# Designing a minibinder for a Sutterellaceae peroxiredoxin

Our target is a thioredoxin-dependent peroxiredoxin from Sutterellaceae.

Target sequence: MTDGRDLKAGDKAPDFELMTDAGESVRLSELRGHKVILYFYPEDNTPGCTAQAQDFRDTIKDFKALGYSIYGVSNDNQASHCDFRDRYKLTFPLLCDTDRTVSNLYGVMTEQVKDGKPRIRIERSTFVIDENGVLTHVLRNVVARVHVGELLKLLSGKDA

Starting minibinder: SSFFQYFSKKTRNIIFRILERMKAVVSNRLGEEMDDPKYEDETEKLLAIYAVISRMMDELKRLN

Backbone model:
């Protein structure tokens, strides 16, 4: 089994199919011809995840002008994603990876110690995927409150 | 205008690599604490450090 931790620019992004918060199916391989920003976040409605989602919402036109569609992924269920979208007026799909299959496929699950006890959580990560389904950037362990601005700067200046 | 301009390219590259490692450490710590209110003060300090490291790395990129 190829380890998702080893994914790098130039690799084919692993295919998957997940349901959105709206109950629609998204399969990555059916998005060929379009650039994709696929980002993984730990949990709906927490301050960092909310700030990041709001930043994507507020800059979505800039990403679309560069040709990107944005998809958010967490292990939260559809009801949680619907609440998160409604509460913060999010403008992009949220994908439900409730069994953690896709999170494991992309190697974004990590162990954290909280209150002296281990727990498994998503490492905040962003995968930038071109029109051919190839990873152009693999950005792991990103900082919630600054990442979207950094990402937009990166993608705006890097096609040369 | 840049403190780093007084260093050779070799030295600037070494500094850049050190800053990359420091940025990674700060990012990992932020990931562990970001959404916990009892660490809000430490989180603000870590974000400030992250910003300084980022500016220094950007400056080094401009010179190289």
């Amino acid at each position: 089994m190829t380890d998702g931790r080893d994914l790098k620019a130039g690799d084919k992004a692993p295919d998957f199919e997940l349901m959105t918060d709206a109950g629609e199916s998204v399969r990555l391989s059916e998005l060929r011809g379009h650039k994709v920003i696929l980002y993984f976040y730990p949990e709906d409605n927490t301050p960092g995840c909310t700030a990041q989602a709001q930043d994507f919402r507020d800059t979505i036109k800039d990403f679309k002008a560069l040709g990107y569609s944005i998809y958010g992924v967490s292990n939260d269920n559809q009801a949680s994603h619907c609440d998160f979208r409604d509460r913060y007026k999010l403008t992009f799909p949220l994908l439900c990876d409730t069994d953690r299959t896709v999170s494991n496929l992309y190697g974004v699950m990590t162990e954290q110690v909280k209150d002296g006890k281990p727990r498994i959580r998503i490492e905040r990560s962003t995968f930038v995927i071109d029109e051919n389904g190839v990873l152009t950037h693999v950005l792991r362990n990103v900082v919630a409150r600054v990442h979207v601005g950094e990402l937009l700067k990166l993608l705006s200046g890097k096609d040369a | 205008s840049s403190f780093f301009q007084y260093f050779s390219k070799k030295t600037r590259n070494i500094i850049f690599r050190i800053l990359e490692r420091m940025k990674a450490v700060v990012s990992n710590r932020l990931g562990e604490e970001m959404d916990d209110p009892k660490y809000e003060d430490e989180t603000e300090k870590l974000l400030a450090i992250y910003a300084v490291i980022s500016r220094m790395m950007d400056e080094l990129k401009r010179l190289n």

Every structure and binding effect we discuss comes from computation, not from measurement.

## Aspartate 35 to asparagine

Following the swap of aspartate 35 to asparagine, predicted binding is reduced. This removes a negative charge from the binder's loop, but neither version settles convincingly on the target, so contacts can't tell us why. The starting sequence remains our working design.

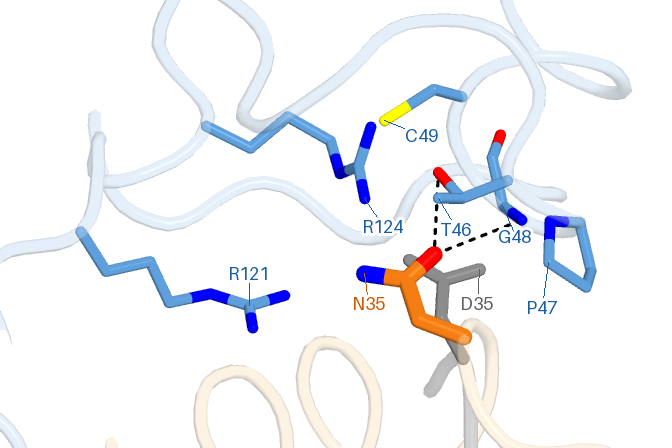
Aspartate 35 to asparagine near target Thr46, Gly48 and Arg124, with the old side chain in gray, the new in orange and target residues in blue. The close-ups each come from a single predicted structure, whose polar contacts are dashed; some don't hold up in repeat predictions, and the text doesn't count them.

## Methionine 34 to glutamate

The thing to know about methionine 34 to glutamate is that it greatly strengthens the predicted interaction. We now have a credible complex. In the binder's loop, Glu34 forms a salt bridge with the target's Arg124 and lies against Ala144, hydrogen bonding to its backbone. Its own backbone bonds to target Gly48 and Arg145. A carboxylate can pair with arginine as methionine cannot, which probably anchors the loop. This becomes the working design.

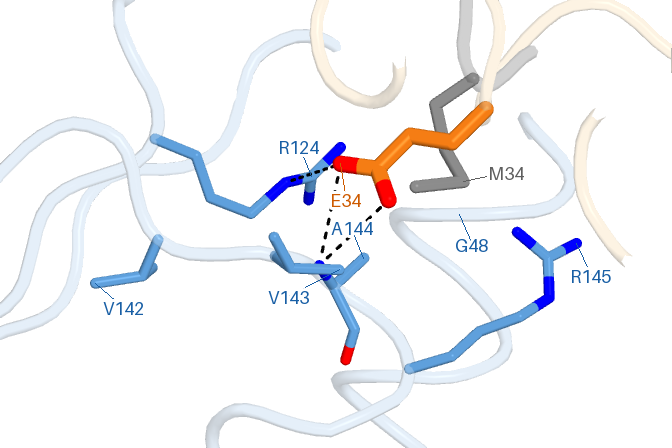
Methionine 34 to glutamate, with target Gly48, Arg124, Ala144 and Arg145.

## Lysine 23 to serine, glutamate 34 to lysine, leucine 47 to glutamine

Computationally, the candidate carrying lysine 23 to serine, glutamate 34 to lysine and leucine 47 to glutamine binds far less favorably than the working design. It has no reliable placement. Previously, Lys23 in the first helix grazed target Glu150, and Leu47 in the second rested on target Arg145. We might suspect the charge reversal beside the target's Arg124, but the swaps arrive together, so we can't assign blame.

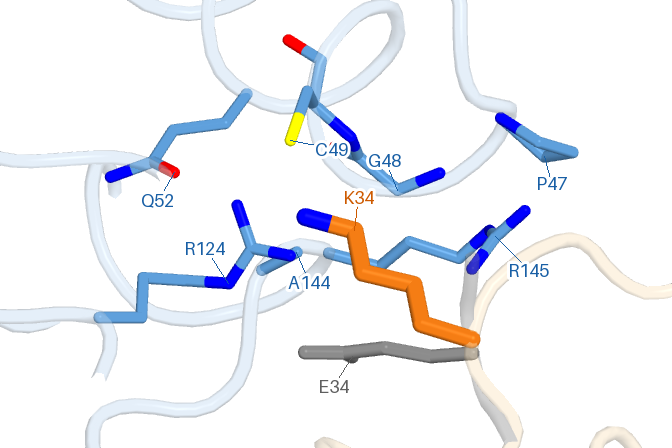
Glutamate 34 to lysine, with the candidate laid onto the earlier pose near target Gly48, Arg124 and Arg145.

## Serine 27 to isoleucine

With serine 27 changed to isoleucine, predicted binding is enhanced. The small serine, in the first helix, only brushes the target's Asn141 and Val143, whereas isoleucine sits firmly against both. The likely benefit is that a larger, nonpolar side chain fills the gap. We carry Ile27 forward alongside Glu34.

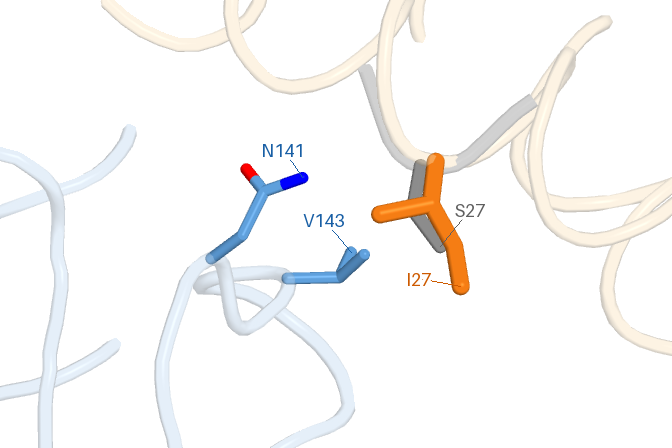
Serine 27 to isoleucine, with target Asn141 and Val143.

## Leucine 30 to alanine, aspartate 35 to glutamate, lysine 38 to serine

Taken together, leucine 30 to alanine, aspartate 35 to glutamate and lysine 38 to serine greatly weaken the predicted interaction. In the first helix, Ala30 hardly reaches target Val143, which leucine covered. In the loop, Ser38 gives up the salt bridge to target Asp115. Glu35 keeps aspartate's salt bridge to target Arg124 and its hydrogen bonds to Thr46 and the backbone of Gly48 and Cys49. Lost packing is a plausible cause, though no swap is isolated.

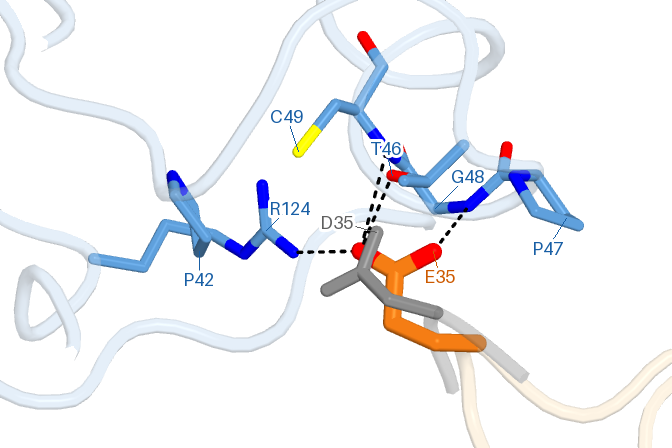
Aspartate 35 to glutamate, with target Thr46, Gly48, Cys49 and Arg124.

## Proline 37 to aspartate

In the model, the candidate carrying proline 37 to aspartate binds less favorably than the working design. The loop's proline rests against the target's Pro47, and aspartate scarcely meets it. Farther away, binder Asn28 loses its hydrogen bond to target Asn141, Leu30 leaves target Val143, and Tyr50 stops packing on target Glu150. A new salt bridge from binder Lys23 to Glu150 doesn't compensate. Proline probably offers both a nonpolar surface and a stiffer loop.

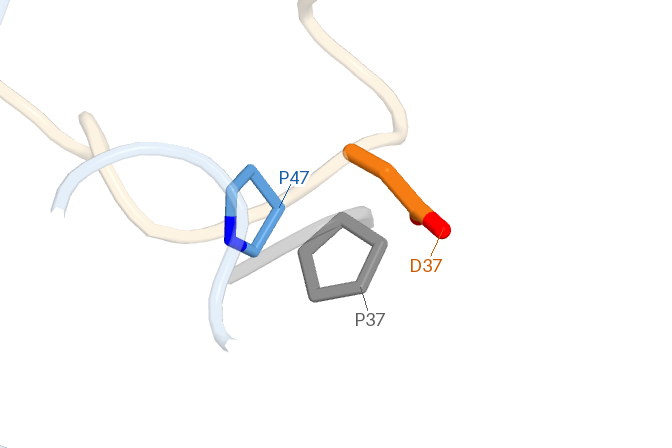
Proline 37 to aspartate, with target Pro47.

## Valine 25 to isoleucine, isoleucine 27 to valine, glutamate 34 to glutamine

After valine 25 to isoleucine, isoleucine 27 to valine and glutamate 34 to glutamine, predicted binding is reduced. Position 25 has no lasting target contact either way. Val27 keeps target Val143 but trades Asn141 for Val146. Gln34 retains the hydrogen bonds to target Gly48, Ala144 and Arg145, yet loses the Arg124 salt bridge and the packing on Ala144. That suggests the charge matters, although the accompanying swaps leave this uncertain.

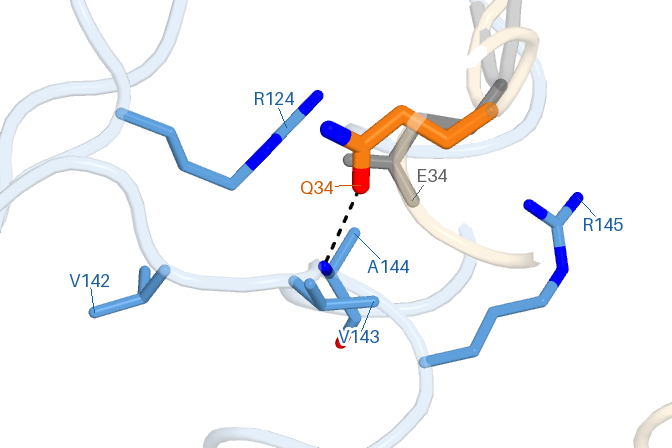
Glutamate 34 to glutamine, with target Arg124, Ala144 and Arg145.

## Aspartate 58 to asparagine

What to know about aspartate 58 to asparagine is that it leaves the predicted interaction essentially alone. Neither side chain, late in the second helix, stays in touch with the target, so the charge seems to matter little here. The working design keeps its aspartate.

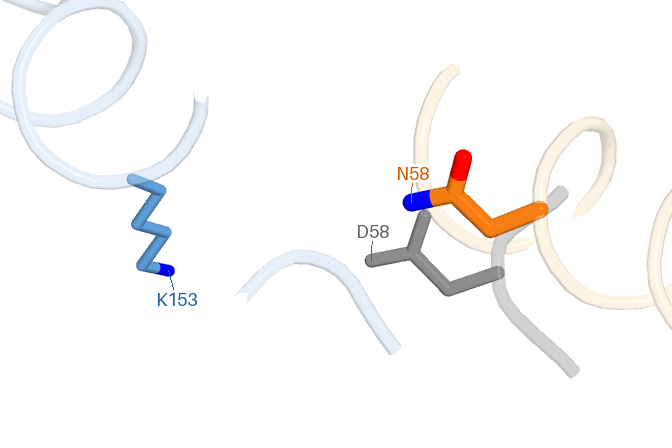
Aspartate 58 to asparagine, with target Lys153.

## Tyrosine 50 to aspartate

Computationally, the binder carrying tyrosine 50 to aspartate binds much less favorably than the working design. From the second helix, tyrosine lies across the target's Val143, Val146 and Glu150, and hydrogen bonds to that glutamate. Aspartate keeps none of this. It is presumably too short and polar to cover the valines, and its charge is a poor match for Glu150.

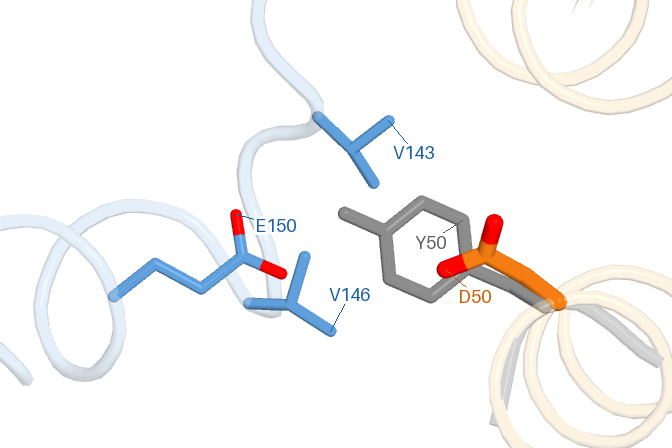
Tyrosine 50 to aspartate, with target Val143, Val146 and Glu150.

## Leucine 30 to phenylalanine, leucine 47 to glutamate, tyrosine 50 to glutamate

Following leucine 30 to phenylalanine, leucine 47 to glutamate and tyrosine 50 to glutamate, predicted binding is sharply reduced. No dependable complex emerges. All three original side chains lay on the target surface around Val143, Arg145 and Val146. Enlarging one and charging the others probably spoils that fit, though we can't separate their effects.

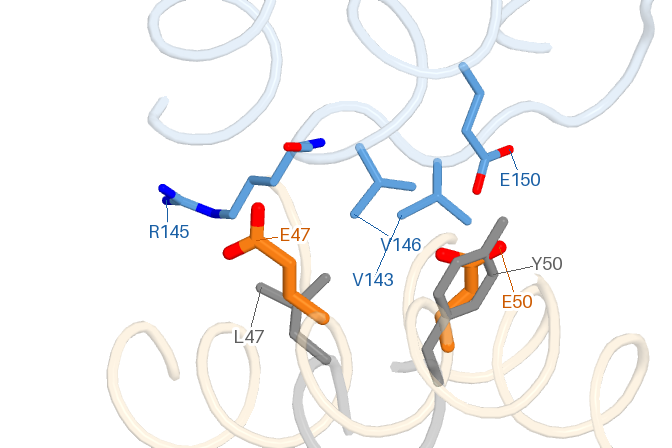
Tyrosine 50 to glutamate and leucine 47 to glutamate, with target Val143, Arg145, Val146 and Glu150.

## Asparagine 28 to arginine, proline 37 to aspartate, alanine 48 to proline

The combination of asparagine 28 to arginine, proline 37 to aspartate and alanine 48 to proline weakens the predicted interaction. Arg28 drops the hydrogen bond to target Asn141, and Asp37 again only skims target Pro47. Pro48 makes no persistent target contact, though proline can disrupt a helix. Since Asp37 is unfavorable by itself, we learn little about the other two.

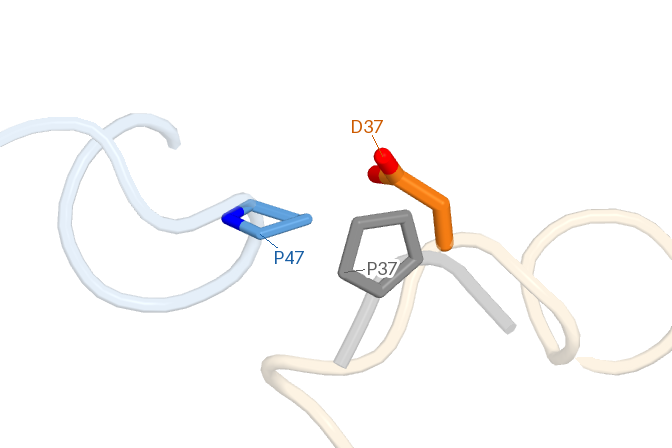
Proline 37 to aspartate in this combined candidate, with target Pro47.

## Leucine 47 to phenylalanine

As modelled, the candidate carrying leucine 47 to phenylalanine binds far less favorably than the working design. Both side chains lean on the target's Arg145, while binder Tyr50, a helical turn away, loses its packing on target Glu150. The bigger ring may disturb that neighbor, but the contacts don't fully explain so large a drop.

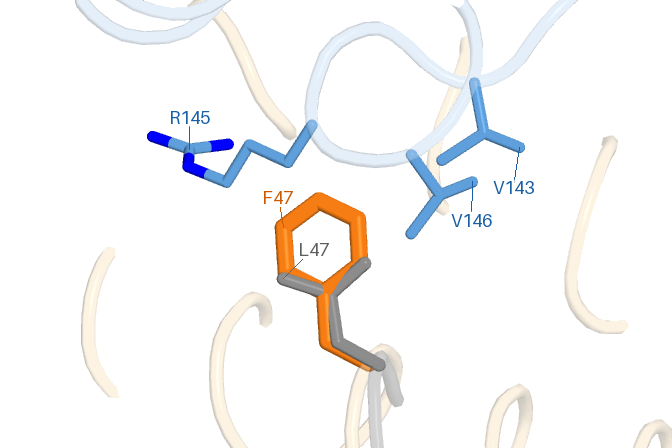
Leucine 47 to phenylalanine, with target Val143, Arg145 and Val146.

## Aspartate 35 to lysine

Once we swap aspartate 35 to lysine, predicted binding is greatly reduced. Aspartate accepts hydrogen bonds at the target's Thr46, Gly48 and Cys49 and pairs with Arg124. Lysine loses all of that and puts a positive charge near target Arg121. Next door, binder Glu34 also loses its backbone bonds to target Gly48 and Arg145. We can infer that this pocket suits a negative charge, and that the two acidic residues support each other.

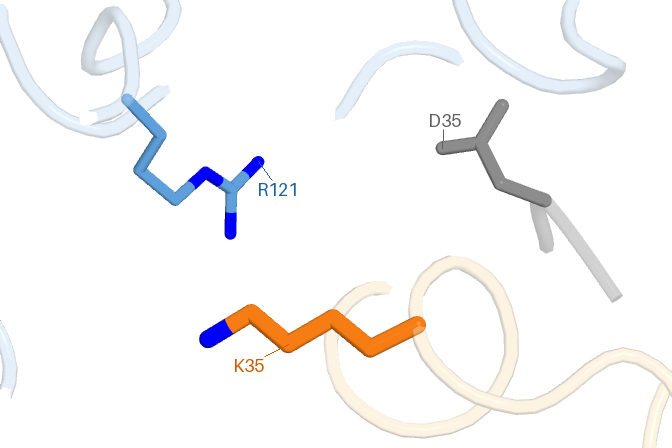
Aspartate 35 to lysine, with the old binder laid onto the new pose near target Arg121.

## Isoleucine 27 to leucine

The point about isoleucine 27 to leucine is that it weakens the predicted interaction. Leucine still meets target Val143 but no longer Asn141. Binder Asn28 loses its bond to Asn141 too, and Leu30 and Tyr50 lose packing. These isomers differ in where they branch, so shape appears to count as well as hydrophobicity.

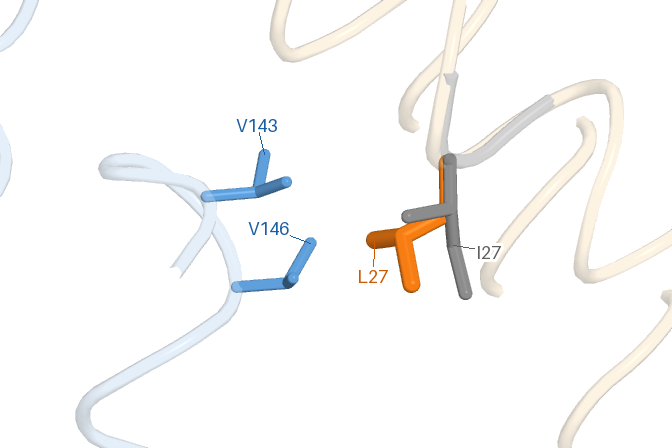
Isoleucine 27 to leucine, with the old binder laid onto the new pose near target Val143 and Val146.

## Leucine 30 to lysine

Computationally, the binder carrying leucine 30 to lysine binds far less favorably than the working design. Where leucine nestled against the target's Val143, we now get no trustworthy arrangement at all. A charged group is probably costly to bury against that nonpolar side chain.

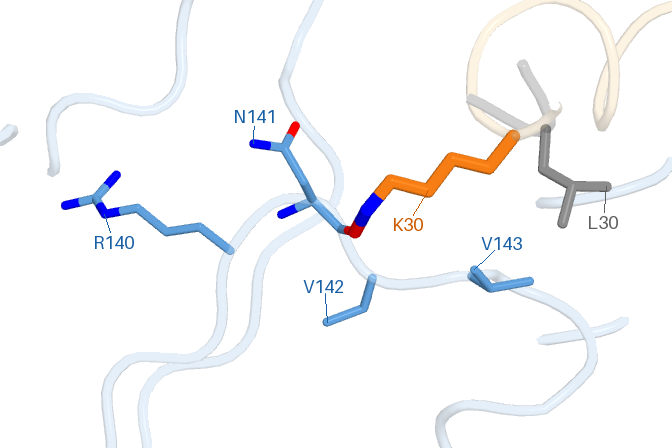
Leucine 30 to lysine, with target Asn141, Val142 and Val143.

## Lysine 38 to glutamine

Following lysine 38 to glutamine, predicted binding is about the same. The salt bridge from the binder's loop to target Asp115 disappears with little consequence, perhaps because water competes for both charges. That makes the loss of this bridge an unlikely explanation for the earlier candidate with Ser38. We keep the lysine.

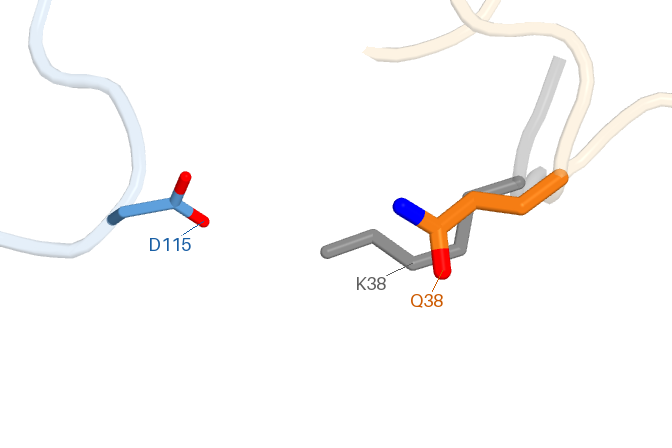
Lysine 38 to glutamine, with target Asp115.

## Alanine 48 to glycine

The thing about alanine 48 to glycine is that it weakens the predicted interaction. Neither residue holds a contact with the target, so the interface offers no explanation. Glycine favors helices less than alanine does, and may loosen the helix that presents the binder's Leu47 and Tyr50.

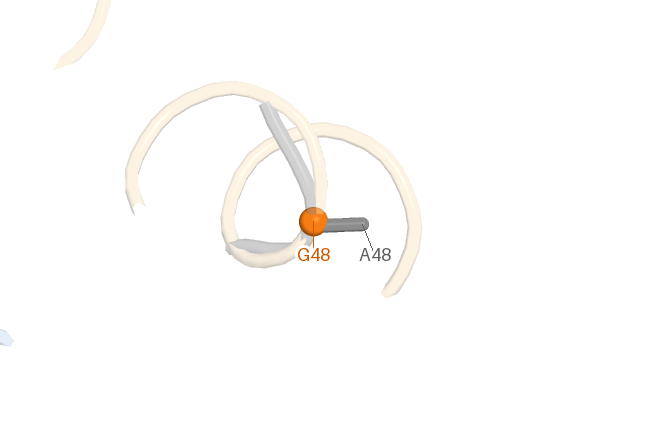
Alanine 48 to glycine, with the old binder laid onto the new pose and no target residue close enough to draw.

## Leucine 30 to methionine

In the prediction, the candidate carrying leucine 30 to methionine binds less favorably than the working design. Methionine meets target Val146 in place of Val143, while binder Asn28 loses its bond to target Asn141 and Tyr50 its packing on Glu150. Staying nonpolar costs less than lysine does, but leucine's branched shape seems to fit best.

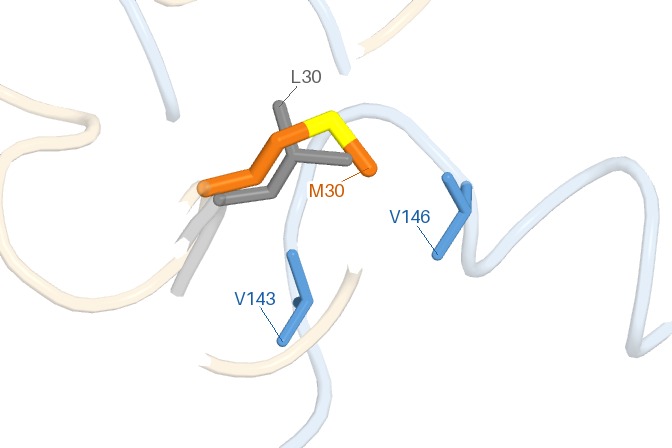
Leucine 30 to methionine, with the old binder laid onto the new pose near target Val143 and Val146.

## Glutamate 32 to valine, glutamate 33 to isoleucine, aspartate 58 to asparagine

Following glutamate 32 to valine, glutamate 33 to isoleucine and aspartate 58 to asparagine, predicted binding is enhanced. None of the old residues kept hold of the target. Now Val32, near the end of the first helix, packs against target Gln112 and Lys114, and its backbone bonds to Arg119. Ile33 stays clear, while Asn58 bonds to the backbone of target Ala160.

Nearby, the backbone of binder Gly31 bonds to target Gln112, and binder Tyr39 packs on Lys114 and bonds to Asp115. Asn58 alone changed little, so the wider interface around Val32 is a plausible explanation, but the credit belongs to the set. We keep all three swaps.

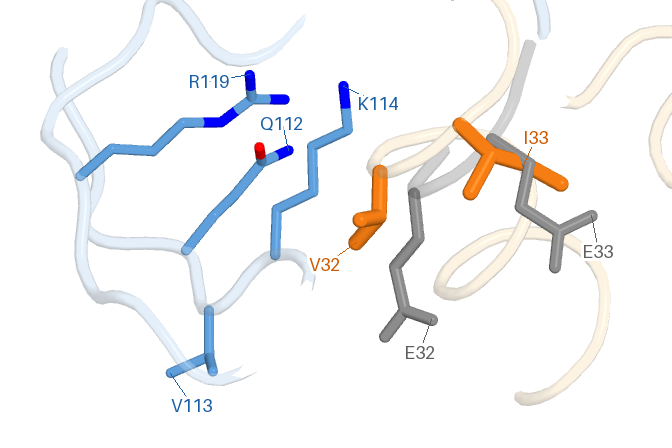
Glutamate 32 to valine and glutamate 33 to isoleucine, with target Gln112, Lys114 and Arg119.

## The resulting design

That candidate is the best overall, carrying Ile27, Val32, Ile33, Glu34 and Asn58. It has a confidently modelled interface and is predicted to bind far better than the starting sequence.

Final sequence: SSFFQYFSKKTRNIIFRILERMKAVVINRLGVIEDDPKYEDETEKLLAIYAVISRMMNELKRLN

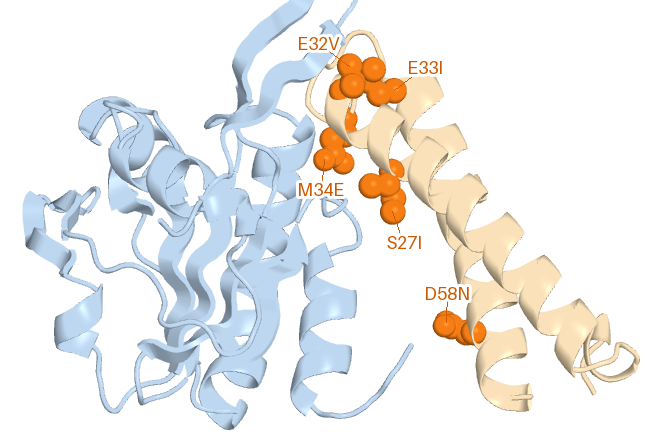
The whole final complex, with the target in pale blue, the binder in pale orange and side chains that differ from the start as orange spheres.

## What this target wants from a binder

First, the predictions favor an acidic pair in the binder's loop. Glu34 and Asp35 both engage the target's Arg124 and hydrogen bond around Thr46, Gly48, Cys49 and Ala144. Just beyond them, binder Pro37 suits the target's Pro47.

Second, they favor well-fitted hydrophobic side chains along the target's Asn141 to Glu150 stretch: isoleucine at binder position 27, leucine at 30 and 47, and tyrosine at 50, which adds a hydrogen bond to Glu150. Contact from binder Val32 and Tyr39 around target Gln112, Lys114 and Asp115 also looks helpful, though we see it only in combination. The charges at binder positions 38 and 58 appear dispensable.

Finally, the predictions argue against positive charge in the acidic pair, charged residues at binder positions 30, 37 and 50, and glycine at 48. Even conservative swaps deserve caution, because leucine at 27, methionine at 30 and phenylalanine at 47 all stay nonpolar and are all predicted to weaken binding.